# Design review: an antibody Fv against a Salinibacter LysM protein

The target was the LysM peptidoglycan-binding domain-containing protein from Salinibacter.

Target sequence: MSQRLADASVAARAKQALARHRTLRRFDFSPSAVRGRLVLRGDVDTREQYREAERVAAALDAVRAVTNEVTVDGRPVTSADPSSAGTAYHTVRRGDTLSEIARRYGVSVQQLRRLNDQTSSLQPGERIRVR

Starting Fv, numbered sequentially along each chain: VH: QVKLQQSGAEFVKAGASVKLSCKTSGYNFKRIDVHWVKQSPGQGLEWIGEIVPTNGLTNYNQKFKGKATLTVDKSSSTAYMHLNSLTSEDSAVYYCTSYRPGSHSWGQGTTVTVSS VL: DIELTQSPLSLPVSLGDQASISCTSSQSIPYYDGQMLFHWYLQKPGQSPKLLIYTVSNRASGVPDRFSGSGSGTDFTLKISRVEAADLGIYFCSQMSYTSVTFGGGTKLEIK

Predicted starting complex, target first:
Amino acid sequence: MSQRLADASVAARAKQALARHRTLRRFDFSPSAVRGRLVLRGDVDTREQYREAERVAAALDAVRAVTNEVTVDGRPVTSADPSSAGTAYHTVRRGDTLSEIARRYGVSVQQLRRLNDQTSSLQPGERIRVR
Amino acid sequence: QVKLQQSGAEFVKAGASVKLSCKTSGYNFKRIDVHWVKQSPGQGLEWIGEIVPTNGLTNYNQKFKGKATLTVDKSSSTAYMHLNSLTSEDSAVYYCTSYRPGSHSWGQGTTVTVSS
Amino acid sequence: DIELTQSPLSLPVSLGDQASISCTSSQSIPYYDGQMLFHWYLQKPGQSPKLLIYTVSNRASGVPDRFSGSGSGTDFTLKISRVEAADLGIYFCSQMSYTSVTFGGGTKLEIK
């Protein structure tokens, strides 16, 4: 009984904090909580807003952990997303194609070509930029 | 890109009220904030306030509390600013604006001219 | 409120000159999304203001690379490496804090 009220209060306070934040308040978030563990849902425009939403929610006293399920421009966020990493390379293997490499690293073939001087061929052992 | 289309020029007598409109398009109205800015003759810009359609939040510059009232109509994607008790000091160009990372849309402005 | 003070108020130049405009805030500008919401705008004659630089140093879409913004703490600078006729007008700095937005007084970039 009291735990359900506490959980609803945590979710409501998270929603209020997000609704008052300068850059986040324009988005509609759907937080839910169980025993101080908050699941955060919504959709934002940038990866930085995704991170900021988690930070705002995690700062609440009663929140012990945050599971961030907010999407960016409708897409789920993964640890491989470019905004969380710097420059990266892939060592070309036998049989690799630009489309397979692009798919593996979550980028487009067009972006991959731009990063690598519009190259059209791949040699095994070659390092190409993927980020 | 957010497009902001403002209502036409207003010519009113001192003591009257006006309601300015700002129709938005090109983006989800519930995902923007709408700000209002006054530009007085001689070029100064003053922030009047903002309204957030998602939750109805308003914030006003202290100078404009009691003068300006901000509202929205979500069904028409339109923001409004009501100015009351007009004086010659209220004669200005009024802009509605909306900021997004990397983009800041401004309406074309509405000129309000208050005669005594 | 955070006050912004621009200098100079008027900046006469010849085409091709380098121009530099300063904006100082009365106090630190809060960070949101890891960025200071400090921006530069240009208002050309007869037009609405348009965004040039957002979050201190990022150029808005379509803004030439001869425009650069910099700053830290309370001191901010807009530089134009080679002034063109299209750059003439009034420049404003602006900040967006939690509950307020303020503008600098403006700097008119004009021909000598």

All structures and effects on binding are computed predictions, plausible but never measured.

## 1. Heavy R31Q

The variant bearing heavy R31Q was predicted to underperform the starting design. In CDR-H1, heavy Arg31 had rested against target Phe27 and formed salt bridges with target Asp43 and Asp45. Glutamine could not be placed reliably, but losing the positive charge beside these acids was a likely cause. Arginine stayed.

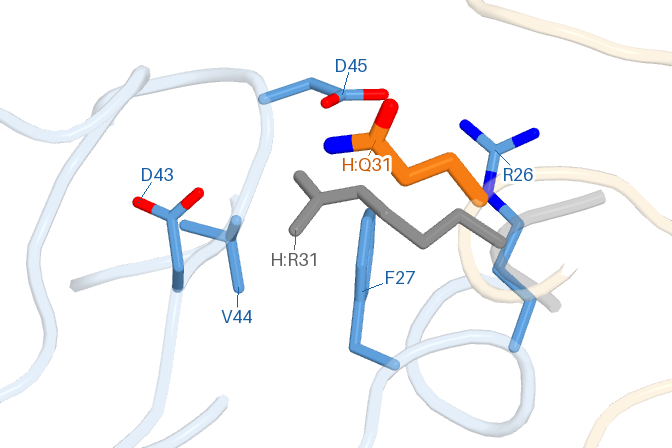
Heavy R31Q overlaid on the earlier pose, with the old side chain gray, the new one orange, and target residues including Phe27, Asp43 and Asp45 blue. Each close-up shows one of several predicted models, with close polar atoms joined by dashes; the text counts only contacts that most of the models share.

## 2. Heavy T54K and light D33Y

Heavy T54K and light D33Y came together, and modelled binding worsened. Heavy Thr54 had hydrogen-bonded to the backbone of target Arg26, and light Asp33 to target Thr23. Neither replacement had a dependable position. Lysine may have been repelled by the target's arginines, or tyrosine may have disrupted a polar contact; both were dropped.

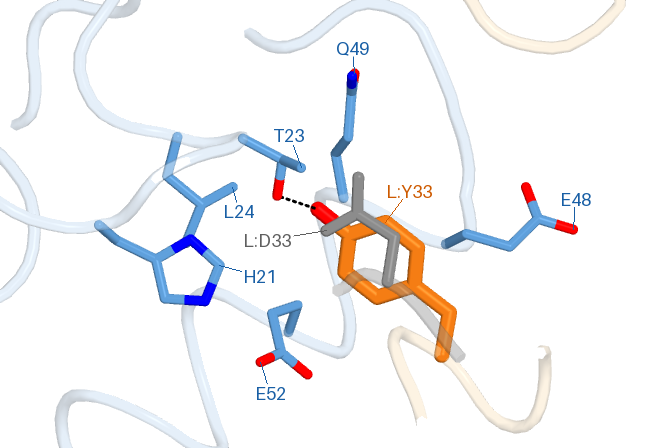
Light D33Y with target Thr23, Glu48 and Glu52.

## 3. Heavy D33E

Carrying heavy D33E, the binder roughly matched the current lead in predicted binding. Heavy Asp33 had only grazed target Arg22 and Arg26, whereas the longer glutamate formed salt bridges with target Arg22 and Arg25. However, heavy Glu50 lost its bridge to target Arg22, and heavy Thr54 its hydrogen bond. Gains and losses apparently cancelled, and aspartate remained.

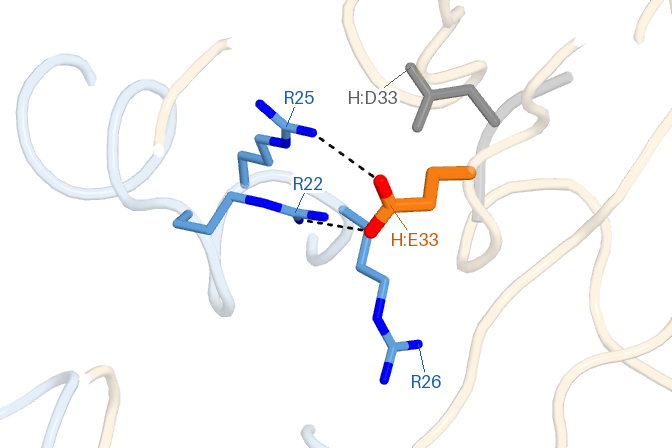
Heavy D33E with target Arg22, Arg25 and Arg26.

## 4. Heavy V52Q

With heavy V52Q, computed binding deteriorated against the current lead. Heavy Val52, in CDR-H2, had nestled against target Arg25 and Arg26. Glutamine's placement was uncertain, but a compact nonpolar group may fit better against the arginines' hydrocarbon stems. Valine was retained.

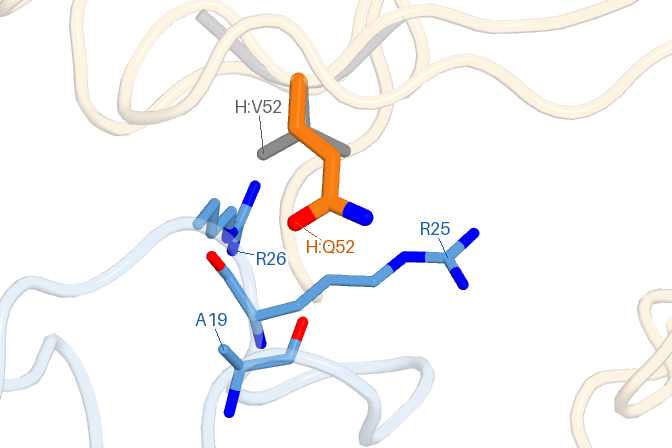
Heavy V52Q overlaid on the earlier pose, near target Arg25 and Arg26.

## 5. Heavy R31K

Once heavy R31K was in the sequence, predicted affinity was lower, so arginine stayed. Lysine kept the charge but found no well-defined arrangement. Taken with the glutamine result, this suggested that target Asp43 and Asp45 favored arginine's reach and broad hydrogen-bonding group over charge alone.

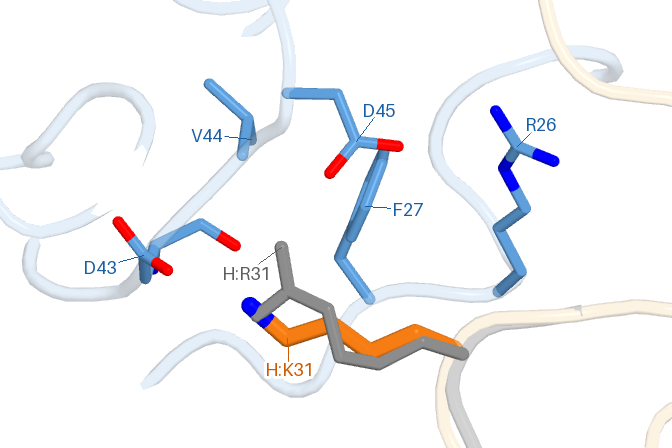
Heavy R31K overlaid on the earlier pose, near target Phe27, Asp43 and Asp45.

## 6. Heavy V52E

Heavy V52E was predicted to destabilize the complex and was discarded. An acid might have paired with target Arg25 or Arg26, but no trustworthy geometry emerged. Since glutamine had also fared worse, valine's close nonpolar fit probably mattered more here than complementary charge.

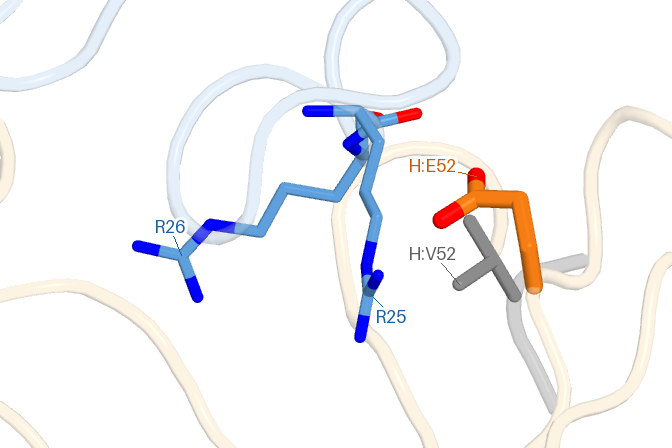
Heavy V52E overlaid on the earlier pose, beside target Arg25 and Arg26.

## 7. Heavy Y99T

The variant bearing heavy Y99T outperformed the current lead in the prediction and replaced it. In CDR-H3, threonine preserved tyrosine's backbone hydrogen bond to target Arg26 and also bonded through its side chain. Heavy Asp33 gained a salt bridge to the same arginine, perhaps because the smaller residue left room. This apparently outweighed lost contacts with target Arg20 and Asp28.

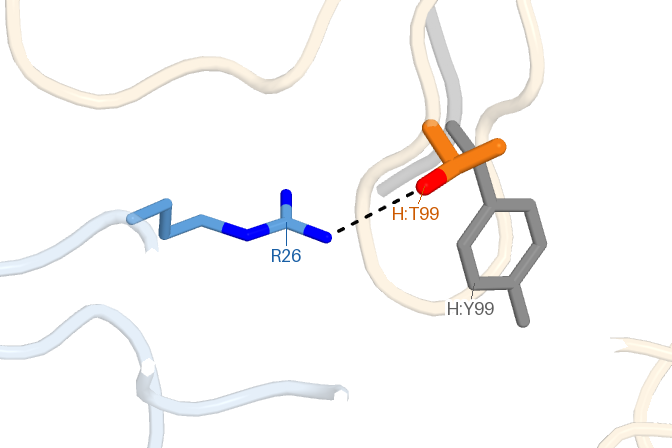
Heavy Y99T beside target Arg26, with the old binder overlaid on the new pose.

## 8. Heavy H35Q and E50D

Heavy H35Q and E50D were tried together, and expected binding held about level. Heavy position 35 only brushed target Arg22 with either residue, while heavy Asp50 preserved glutamate's salt bridges to target Arg22 and Arg25. Heavy Asp33 switched its bridge from target Arg26 to Arg25, which lost contacts with heavy Leu57 and light Tyr98. The shorter acid seemed tolerable, but neither change was adopted.

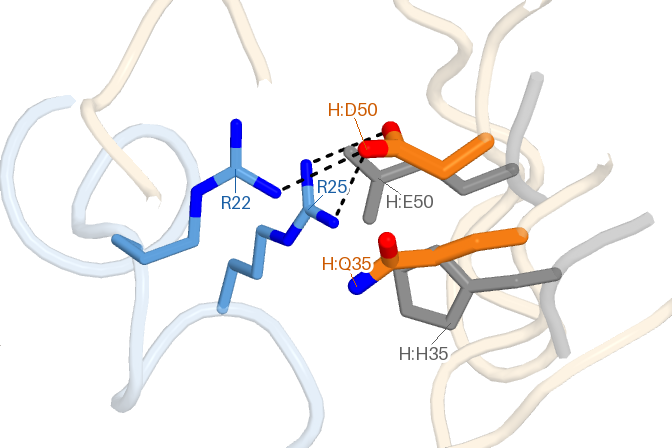
Heavy E50D and H35Q with target Arg22 and Arg25.

## 9. Heavy Y27R and light D33N

Carrying heavy Y27R and light D33N, the binder fell far below the current lead in modelled binding. Heavy Tyr27 had hydrogen-bonded to target Asp45, while light Asp33 had bonded to target Thr23 and lain against target Glu48 and Glu52. Both changes looked sensible by charge, yet neither residue could be located with confidence, leaving the decline unexplained. Both were rejected.

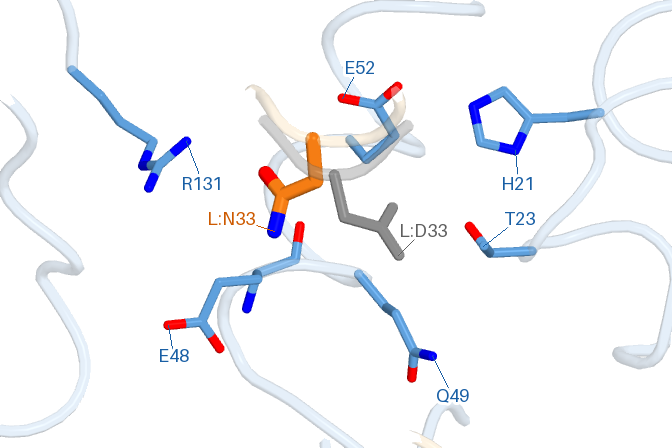
Light D33N overlaid on the earlier pose, near target Thr23, Glu48 and Glu52.

## 10. Heavy T54N

With heavy T54N, predicted binding improved, and this variant became the current lead. By then, heavy Thr54 merely leaned on target Arg26. Asparagine kept that contact and added hydrogen bonds to the backbone of target Arg25 and Phe27. Its amide probably suited the loop's exposed backbone better than threonine's short hydroxyl-bearing side chain.

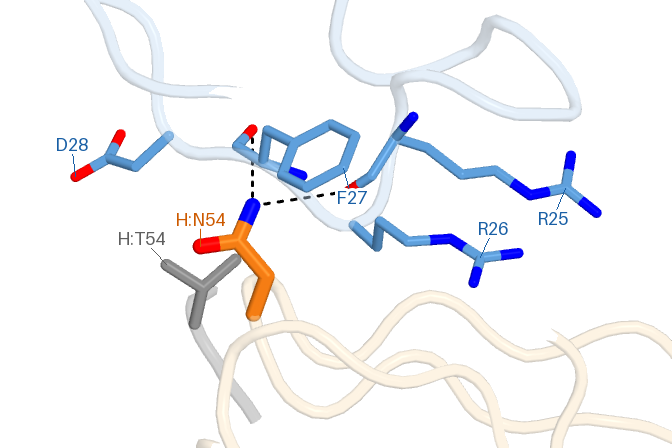
Heavy T54N with target Arg25, Arg26 and Phe27.

## 11. Heavy Y27T and N59Y

Once heavy Y27T and N59Y were introduced, computed affinity was lower. Heavy Thr27 lost tyrosine's hydrogen bond to target Asp45. Heavy Tyr59 settled against target Arg25, which asparagine had scarcely reached, but heavy Leu57 lost its contact there. Either loss could have outweighed the gains, including a bond from heavy Arg31 to the backbone of target Asp43. Neither change was kept.

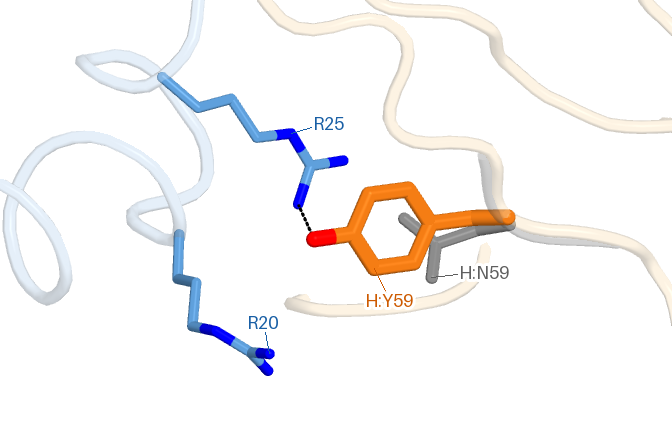
Heavy N59Y near target Arg20 and Arg25, with the old binder overlaid on the new pose.

## 12. Heavy E50Y

Heavy E50Y sharply destabilized the modelled complex, so glutamate stayed. This CDR-H2 acid had bridged target Arg22 and Arg25, and tyrosine's position was unresolved. Given the earlier tolerance of aspartate, lost negative charge was the likely cause, although the ring's bulk may have contributed.

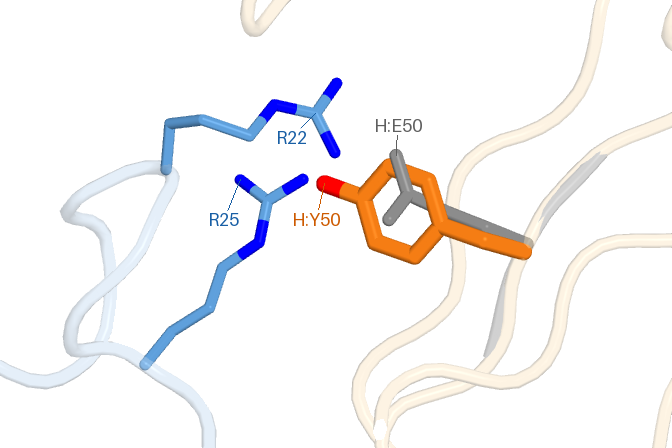
Heavy E50Y overlaid on the earlier pose, beside target Arg22 and Arg25.

## 13. Heavy D33Y and light Y98A

The variant bearing heavy D33Y and light Y98A was predicted to trail the current lead by a wide margin and was dropped. Heavy Asp33 had paired with target Arg26; light Tyr98 had touched target Arg20 and bonded through its backbone to target Arg25. Neither replacement was reliably positioned. Removing the acid was a plausible cause, but alanine's share could not be separated.

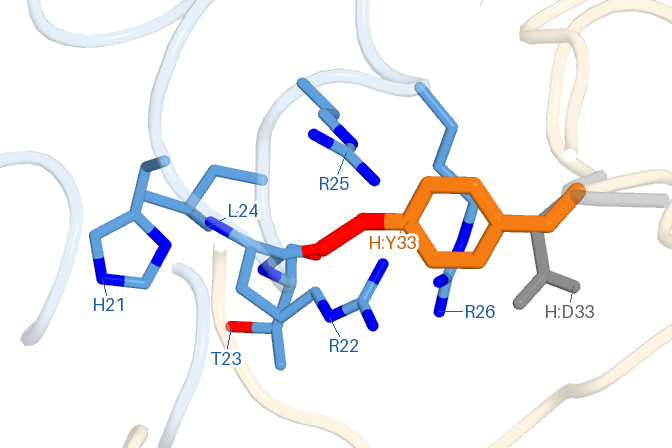
Heavy D33Y with target Arg22, Arg25 and Arg26.

## 14. Light Y32F

The change was light Y32F, and predicted binding improved, so it entered the current lead. In CDR-L1, phenylalanine lay against target His21 and Arg22 just as tyrosine had. The ring seemed sufficient, although the unchanged contacts did not explain why removing the hydroxyl helped.

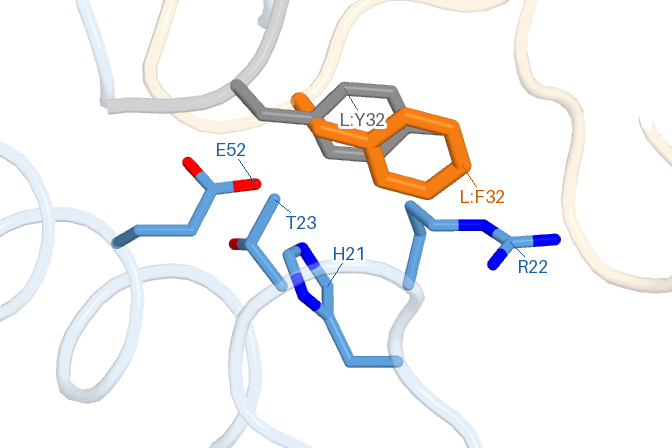
Light Y32F with target His21 and Arg22.

## 15. Light Y98E and T99S

Carrying light Y98E and T99S, the binder surpassed the current lead in computed binding, and both changes were kept. In CDR-L3, light Glu98 retained the backbone hydrogen bond to target Arg25 but lost that to target Arg22. Light Ser99, like threonine, only skimmed target Arg22. Extra negative charge near the arginines may have helped, but no new contact accounted for the gain, and neither change was tried alone.

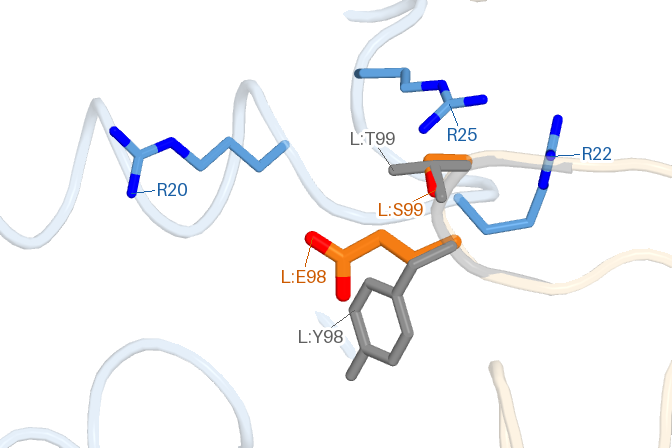
Light Y98E and T99S with target Arg20, Arg22 and Arg25.

## 16. Light F32S and S97F

With light F32S and S97F, predicted binding deteriorated steeply, and both were discarded. Light Ser32 lost the ring's contacts with target His21 and Arg22, while light Phe97 lost serine's backbone hydrogen bond to target Arg22. Light Asp33 also gave up its bonds to target Thr23 and Glu52. Together, the changes appeared to loosen the light chain's hold, despite a new bond from heavy Asn54 to target Asp28.

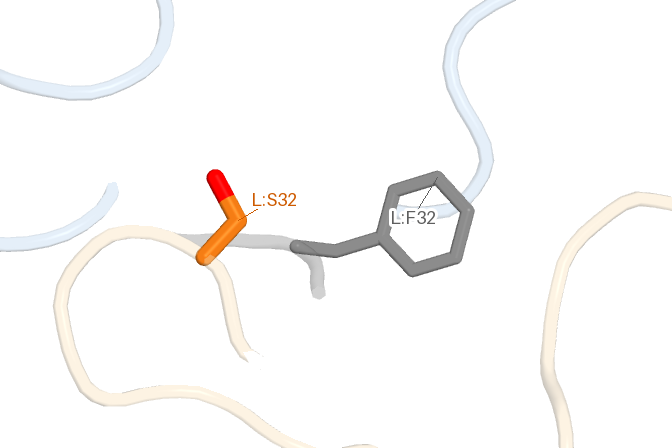
Light F32S, with the old binder overlaid on the new pose.

## What this target wants from a binder

The best design was variant 15, combining heavy T54N and Y99T with light Y32F, Y98E and T99S. It was predicted to bind far better than the start, through a confidently modelled interface.

Final sequence: VH: QVKLQQSGAEFVKAGASVKLSCKTSGYNFKRIDVHWVKQSPGQGLEWIGEIVPNNGLTNYNQKFKGKATLTVDKSSSTAYMHLNSLTSEDSAVYYCTSTRPGSHSWGQGTTVTVSS VL: DIELTQSPLSLPVSLGDQASISCTSSQSIPYFDGQMLFHWYLQKPGQSPKLLIYTVSNRASGVPDRFSGSGSGTDFTLKISRVEAADLGIYFCSQMSESSVTFGGGTKLEIK

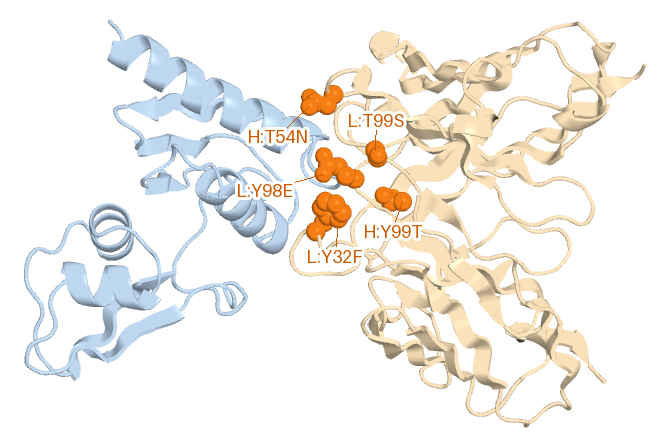
The final complex, with the target pale blue, the binder pale orange and the changed side chains as orange spheres.

The predictions favored surrounding the target's Arg22, Arg25 and Arg26 loop with acids at heavy 33 and 50, compact nonpolar valine at heavy 52, and a backbone-binding amide at heavy 54. They preferred threonine to tyrosine at heavy 99, although its side-chain hydrogen bond was absent from the final model. Target Asp43 and Asp45 were best served by heavy Arg31, with heavy Tyr27 and Arg100 also engaging the latter acid.

On the light chain, the predictions favored phenylalanine at 32, retaining Asp33 and Ser97 with their hydrogen bonds, and Glu98 with Ser99 as a pair.

They argued against replacing heavy Arg31 even with lysine, putting longer polar residues at heavy 52, or exchanging the heavy 50 acid for an aromatic ring. Caution about losing heavy Tyr27, either chain's acid at 33, the light 32 ring or light Ser97 rested only on paired changes.